Side-chain swaps in a nanobody against a DUF2922 protein

The target was a DUF2922 domain-containing protein from Campylobacterales.

Target sequence: MRYLLNVRVDGDKKRTYPIDARDETEAKERLLTRLPPKQREGVIVDTIKIDPASLVEESPFGIYSED

Starting nanobody, numbered sequentially along the chain: EVQLVESGGGVVQPGGSLRLSCAASGFTISNYAMYWYRQAAGIERELIASIFTSGGTEYVDSVKGRFTISRDNSENTMYLQMNSLRAEDTGLYYCARVQMDRPPGTNSLIAFRIYWGQGTLVTVSS

A model of the two together, with the target as the first chain:
């Protein structure tokens, strides 16, 4: 599942990280590896949302497509 | 009370292998993402390997295919298997636990907290 992590680094610089993960906890864990070392202890995660496009692609039945 | 103790470092020839251990106490390692870092002289610590709570792993390019991170939950211990060692792998190796904290009174704020071990020295020399 793809998560969109809206974060602030260096106090207030906003960034969005698209991260593929099993759940929100893993998405946050994987975020650490994407950040420059100096930003890892100062990052603030404002919101985590599922990318709507990944929901369609991950439907077990393809319910959103006429297969 | 959280403690991380690295061991298994030593002197090894290029092309050799070592297995590092990180014995954890005060917490259950399977509940946290765990990491290996290394630090060469005059350089900041660099993240080299990750094992997530899911069991998923991630490596930096310089160690992919040579290093393997794993854990044994029954021994509450994380490992780093290092193969095909090179001189540039020389350094202090640290294990780390990352905890995500929510400061009181916040709606969406999460801060990472990192707990470090003391390090174990790996020297690769010909």
């Amino acid at each position: 599942m793809r998560y969109l992590l809206n974060v602030r680094v260096d106090g207030d610089k906003k960034r969005t990280y698209p991260i593929d993960a099993r759940d929100e906890t893993e998405a946050k864990e994987r975020l650490l590896t994407r950040l420059p070392p100096k930003q890892r202890e100062g990052v603030i995660v404002d919101t985590i949302k599922i990318d709507p496009a990944s929901l369609v692609e991950e439907s077990p039945f393809g319910i959103y497509s006429e297969d | 009370e959280v403690q991380l103790v690295e061991s298994g470092g030593g002197v090894v020839q290029p092309g050799g292998s070592l297995r590092l251990s990180c014995a954890a106490s005060g917490f259950t390692i399977s509940n946290y993402a765990m990491y290996w870092y290394r630090q060469a002289a005059g350089i900041e610590r660099e993240l080299i390997a990750s094992i997530f709570t899911s069991g998923g792993t991630e490596y930096v390019d310089s160690v992919k295919g040579r290093f393997t991170i794993s854990r044994d939950n029954s021994e509450n211990t994380m490992y780093l298997q290092m193969n095909s060692l090179r001189a540039e792998d020389t350094g202090l190796y640290y294990c780390a636990r990352v905890q995500m904290d929510r400061p009181p009174g916040t709606n969406s704020l999460i801060a990472f907290r990192i707990y470090w071990g003391q390090g174990t020295l790996v020297t690769v020399s010909s």

The structures and binding outcomes described here are predictions, with no experimental measurements behind them.

The first swap was M100W, in the binder's CDR3, and the predicted hold on the target became far tighter. The starting design had no reliably modelled position on the target, whereas W100 settled against target K28, V43 and V45. Its broad ring probably bridged the lysine's hydrocarbon stem, on a helix, and the two valines, on a strand. This variant became the working design.

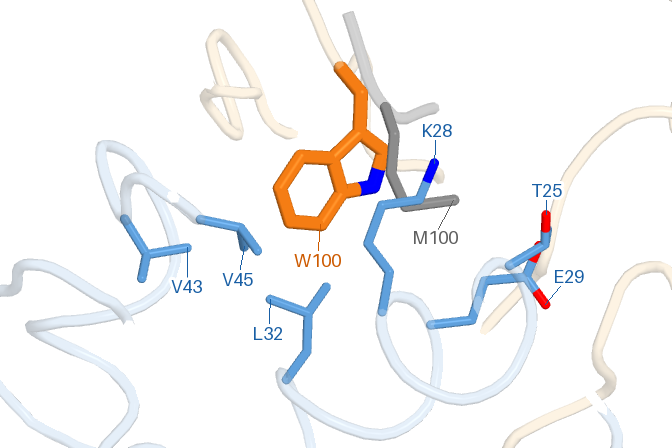
M100W near target K28, L32, V43 and V45, with the old side chain gray, the new one orange and target residues blue. Here and below, any dashes link polar atoms that lie close in one sampled model; the text follows the consensus of the predictions, so the two can differ.

The E58D variant, altered in CDR2, was judged about equal to the working design in predicted binding. Binder E58 formed salt bridges with target R30 and R34 and a hydrogen bond to T33, while the shorter aspartate only grazed R30 and T33. Those bonds apparently added little net strength. E58 stayed.

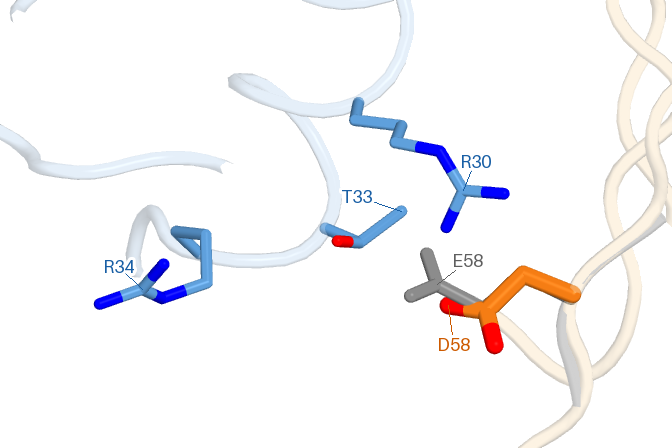
E58D beside target R30, T33 and R34.

T57N, also in CDR2, was predicted to leave the binder about equally potent. Threonine and asparagine both merely brushed target R30, so there seemed little to gain or lose, and T57 was retained.

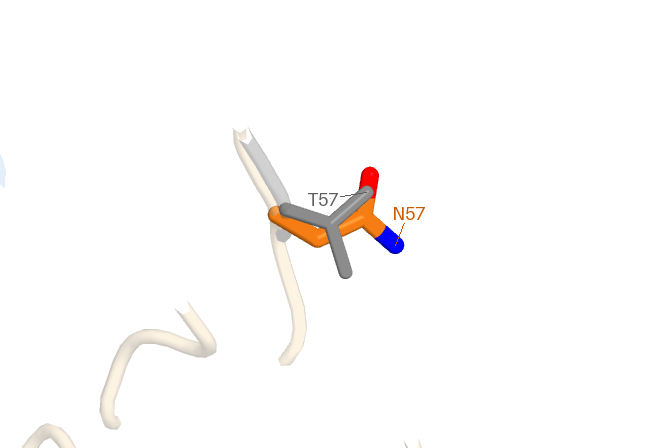
T57N, with no target residue near enough to be drawn.

F52R/E58D yielded a binder expected to grip far less firmly. In CDR2, F52 had rested on target E26, E29 and R30, but the variant could not be placed with confidence. Since E58D alone was tolerated, suspicion fell on F52R, which removed an aromatic face and may have brought a positive charge near target R30. Neither swap was kept.

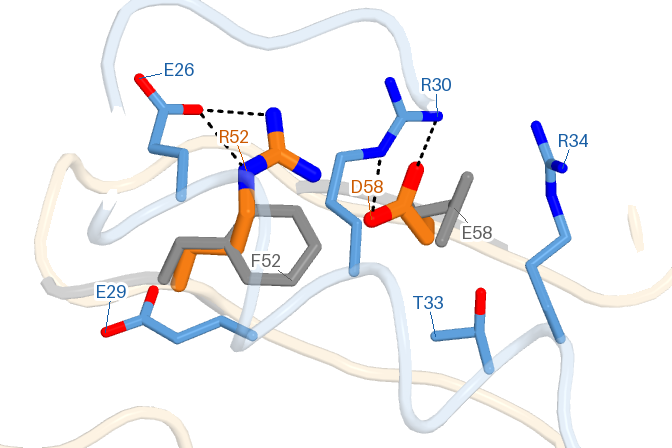
F52R/E58D with target E26, E29, R30, T33 and R34.

With W100D, the modelled hold became far looser. The tryptophan's packing against target K28, V43 and V45 disappeared, along with any dependable binding position. A small charged group probably could not cover this largely nonpolar patch, even with a lysine nearby. W100 remained.

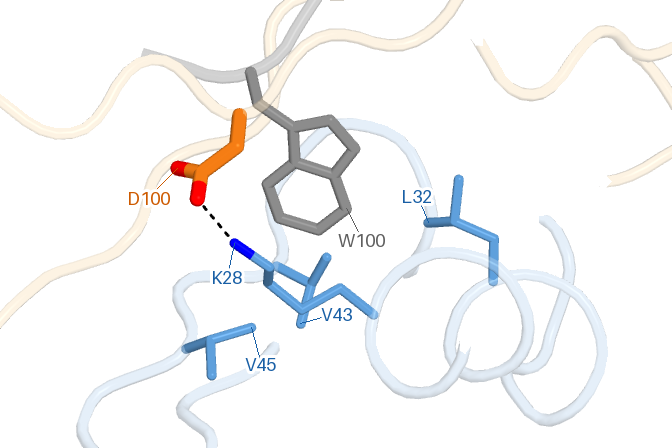
W100D with target K28, L32, V43 and V45.

The P103I variant was judged better than the working design in computed binding. The CDR3 proline had made no lasting contact, whereas isoleucine lay against target I44. The added hydrophobic contact plausibly outweighed the loss of a hydrogen bond from the backbone of binder I114 to target E41. P103I joined the working design.

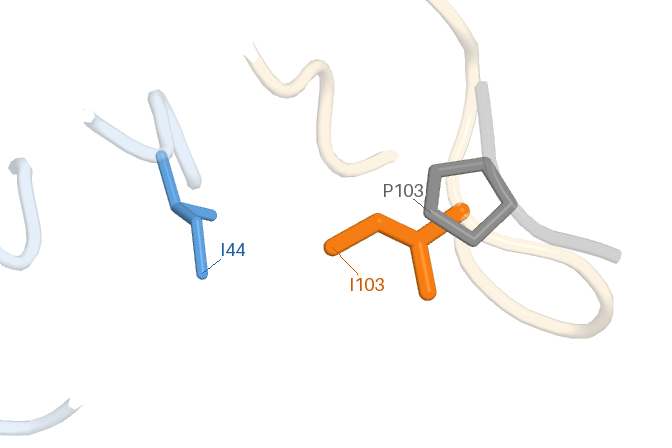
P103I beside target I44.

S54R was expected to leave binding potency about the same. In CDR2, S54 hydrogen-bonded to target E26 and, through its backbone, to R22. Arginine instead leaned on target R22 and formed a salt bridge with D23. The exchange appeared roughly even, and serine was kept.

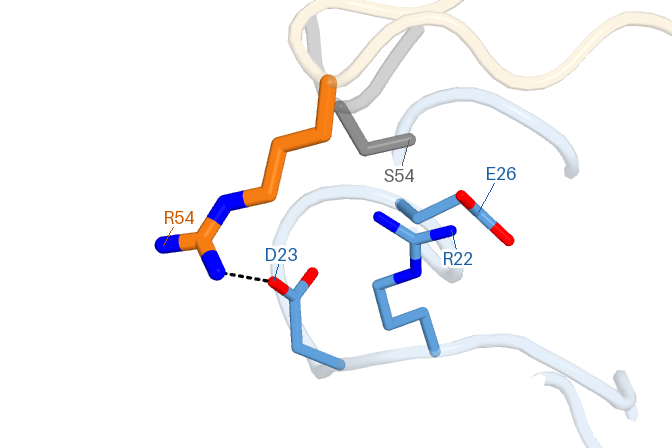
S54R among target R22, D23 and E26.

I110Q, in CDR3, gave a binder predicted to grip far less firmly. Isoleucine had covered target G42 and I44, while glutamine hydrogen-bonded to target K28 and paired backbones with V45. Other contacts rearranged, with some packing gained but hydrogen bonds lost from binder Y37 to target R40 and from binder S54 to target R22. Glutamine may have drawn the loop into a less favorable arrangement, and it was set aside.

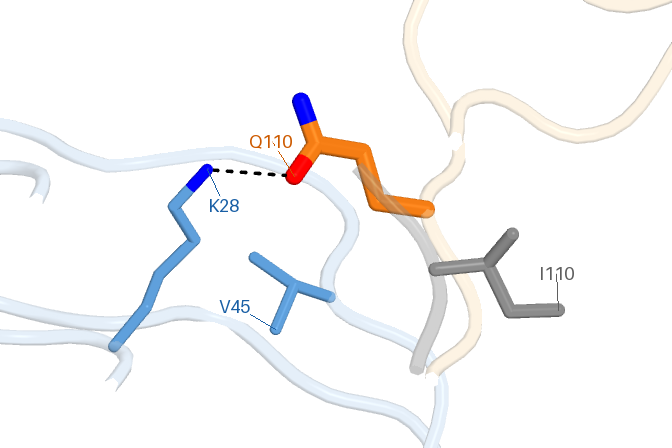
I110Q with target K28 and V45, the old binder laid onto the new pose.

The paired swap I110L/A111D made the computed hold far looser. Leucine scarcely reached target I44, and aspartate lost the backbone hydrogen bonds that A111 had shared with target G42 and V43. Binder Y35 and I114 also lost their packing on target L32 and E41, respectively. Disrupted pairing with the target strand was a likely cause, although neither swap was tested alone. Both were dropped.

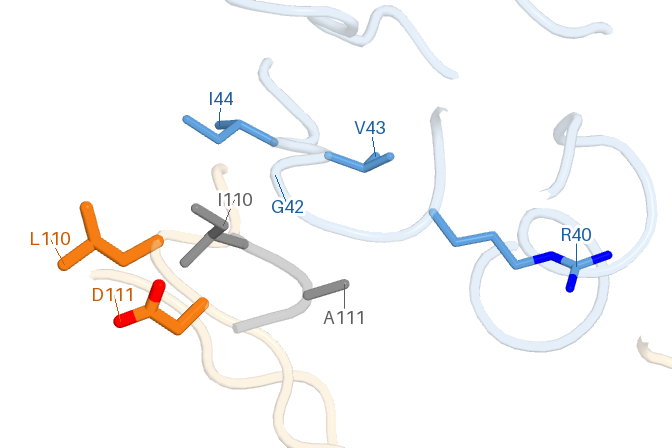
I110L/A111D with target R40, G42, V43 and I44.

The F52Y/F112T variant was predicted to bind better than the working design. Tyrosine covered target E26, E29 and R30 as phenylalanine had, and CDR3 position 112 only skimmed target E41 before and after. Binder E58 gained packing against target T33, but the contacts offered no clear explanation. Both swaps were carried forward.

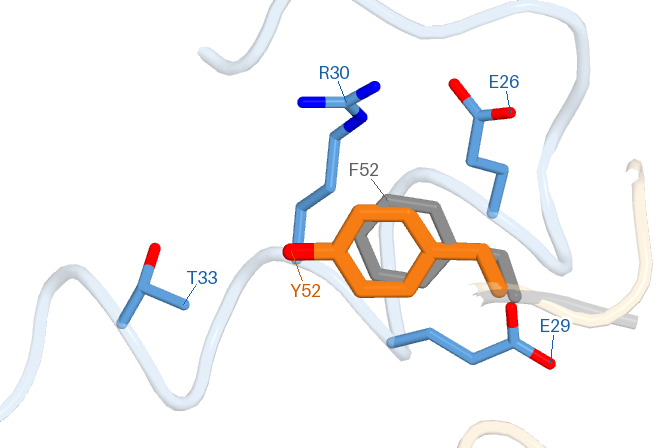
F52Y with target E26, E29, R30 and T33.

R113Y/I114L, in CDR3, was expected to render the binder less potent. Tyrosine rested on target E41, which arginine had hardly touched, leucine preserved the packing on that same residue, and binder L109 gained contact with target K28. These contacts did not explain the decline, and the pair was not adopted.

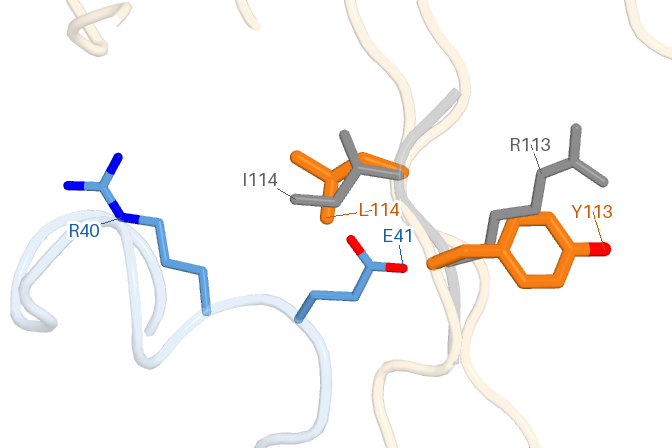
R113Y/I114L beside target R40 and E41.

I103V yielded a binder modelled to grip about as firmly. Valine, one carbon smaller, made only glancing contact with target I44. Close packing there was therefore perhaps not the whole benefit of P103I, and removing proline's backbone constraint may also have mattered. I103 stayed.

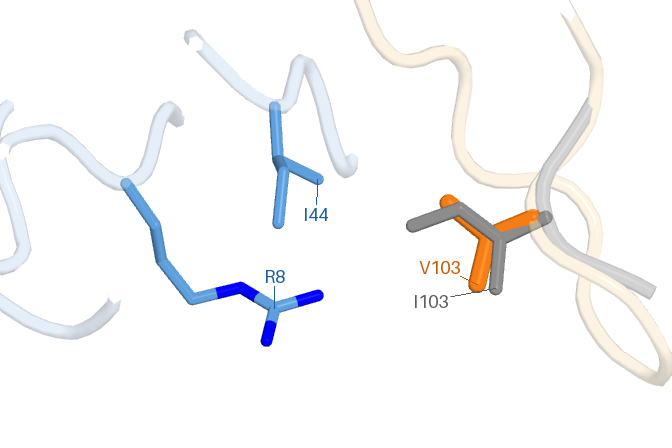
I103V with target R8 and I44.

After the swap I110R, the predicted hold was neither clearly tighter nor looser. Arginine lay across target G42 and I44 just as isoleucine did, presumably using its hydrocarbon stem. Set beside the earlier glutamine variant, this suggested that preserving the packing mattered more than having a wholly nonpolar residue. I110 was retained.

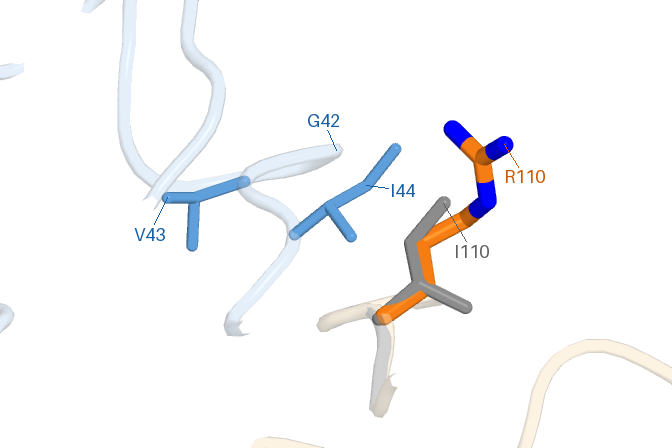
I110R along target G42, V43 and I44.

The T53N/I103W variant was judged far worse in predicted binding. In CDR2, T53 had held target E29 through packing and both backbone and side-chain hydrogen bonds, while I103 had met target I44. Neither replacement kept a steady contact. The binder shifted, separating its Y35 from target L32 and its L47 from target T33 and R40. Lost hydrogen bonds, excess bulk or both could have been responsible, and the pair was discarded.

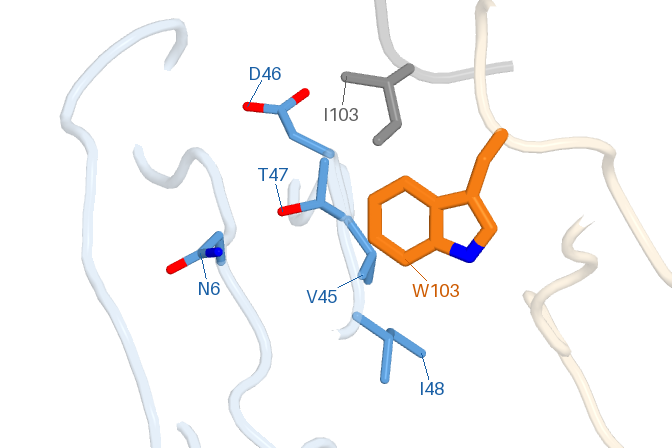
I103W with target N6, V45, D46, T47 and I48, the old binder laid onto the new pose.

S108D, in CDR3, was predicted to make the binder less potent. Serine had hydrogen-bonded to target D46. Aspartate gained a salt bridge with target R8 and packed against I44 and D46, but this put two negative charges close together. Their repulsion probably outweighed the gains, and S108 remained.

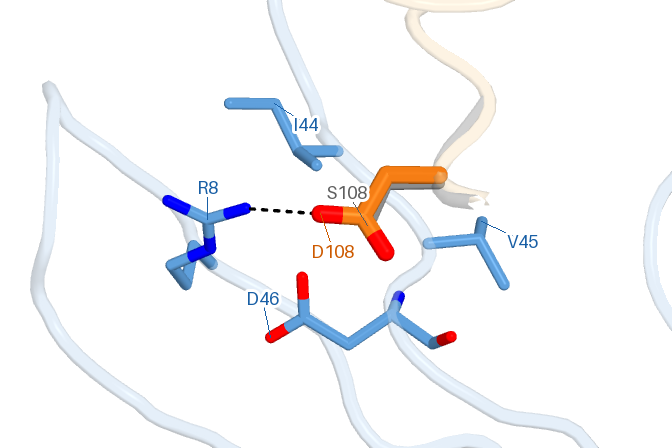
S108D among target R8, I44, V45 and D46.

The reversal Y52F gave a binder expected to grip about as firmly. Either ring covered target E26, E29 and R30, although binder E58 lost its packing on target T33. The hydroxyl thus seemed dispensable, hinting that F112T had contributed to the earlier paired gain. Y52 was kept.

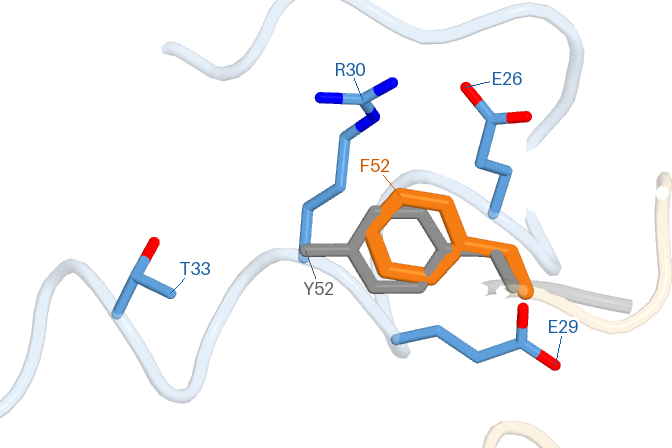
Y52F with target E26, E29, R30 and T33.

With W100Y, the computed hold became looser. Tyrosine still met target K28 but lost V43 and V45, and a new contact between binder L109 and target K28 apparently did not compensate. The smaller ring seemed unable to span helix and strand, so tryptophan stayed.

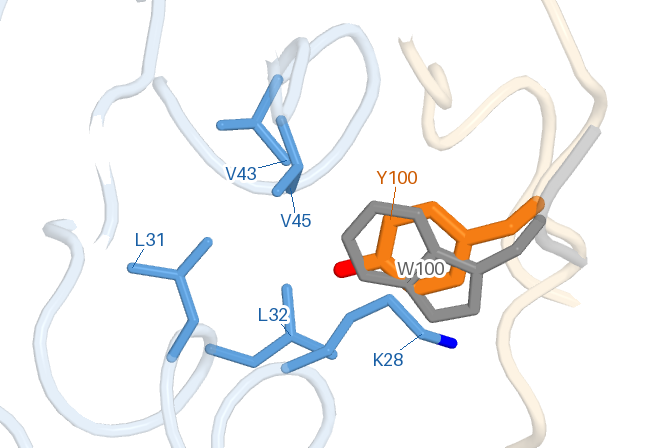
W100Y with target K28, L31, L32, V43 and V45.

The N31R/Y52F variant was judged about equivalent to the working design in modelled binding. Position 31, in CDR1, made no persistent contact as either residue, and phenylalanine again preserved the packing on target E26, E29 and R30. Neither swap was adopted.

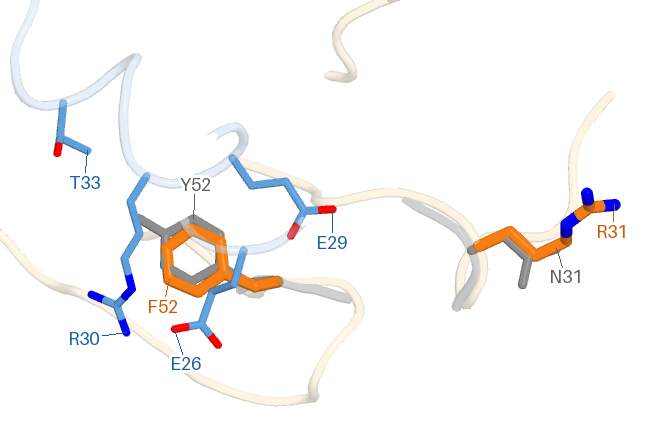
N31R/Y52F with target E26, E29, R30 and T33.

The best design overall carried M100W/P103I/F52Y/F112T. It had a confidently modelled interface and was predicted to bind far better than the starting nanobody.

Final sequence: EVQLVESGGGVVQPGGSLRLSCAASGFTISNYAMYWYRQAAGIERELIASIYTSGGTEYVDSVKGRFTISRDNSENTMYLQMNSLRAEDTGLYYCARVQWDRIPGTNSLIATRIYWGQGTLVTVSS

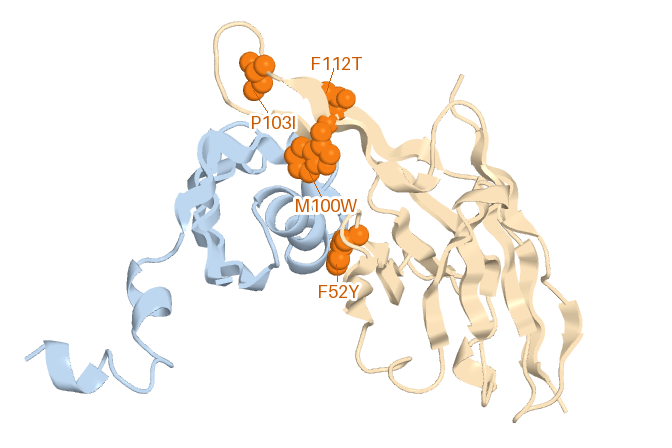
The final complex, with the target pale blue, the binder pale orange and side chains that differ from the start as orange spheres.

The predictions favored a binder that engaged the target's helical face and neighboring strand together. The clearest preference was for tryptophan at binder position 100, reaching target K28, V43 and V45. Along the strand, binder L109 and A111 paired backbones with the target, position 110 suited isoleucine or arginine lying across target G42 and I44, and position 103 suited isoleucine or valine. Neutral serine at 108 was preferred to aspartate beside target D46.

On the helical face, the models favored phenylalanine or tyrosine at binder position 52 and retained T53 bonded to target E29, supported by binder Y35 and framework residues Y37 and L47. Binder positions 31, 54, 57 and 58 tolerated the swaps tried, even where salt bridges came or went. The predictions argued against smaller residues at 100, an acid at 108 and glutamine at 110, and against the pairs F52R/E58D, I110L/A111D, T53N/I103W and R113Y/I114L. Overall, they favored well-fitted packing and intact backbone pairing over additional salt bridges.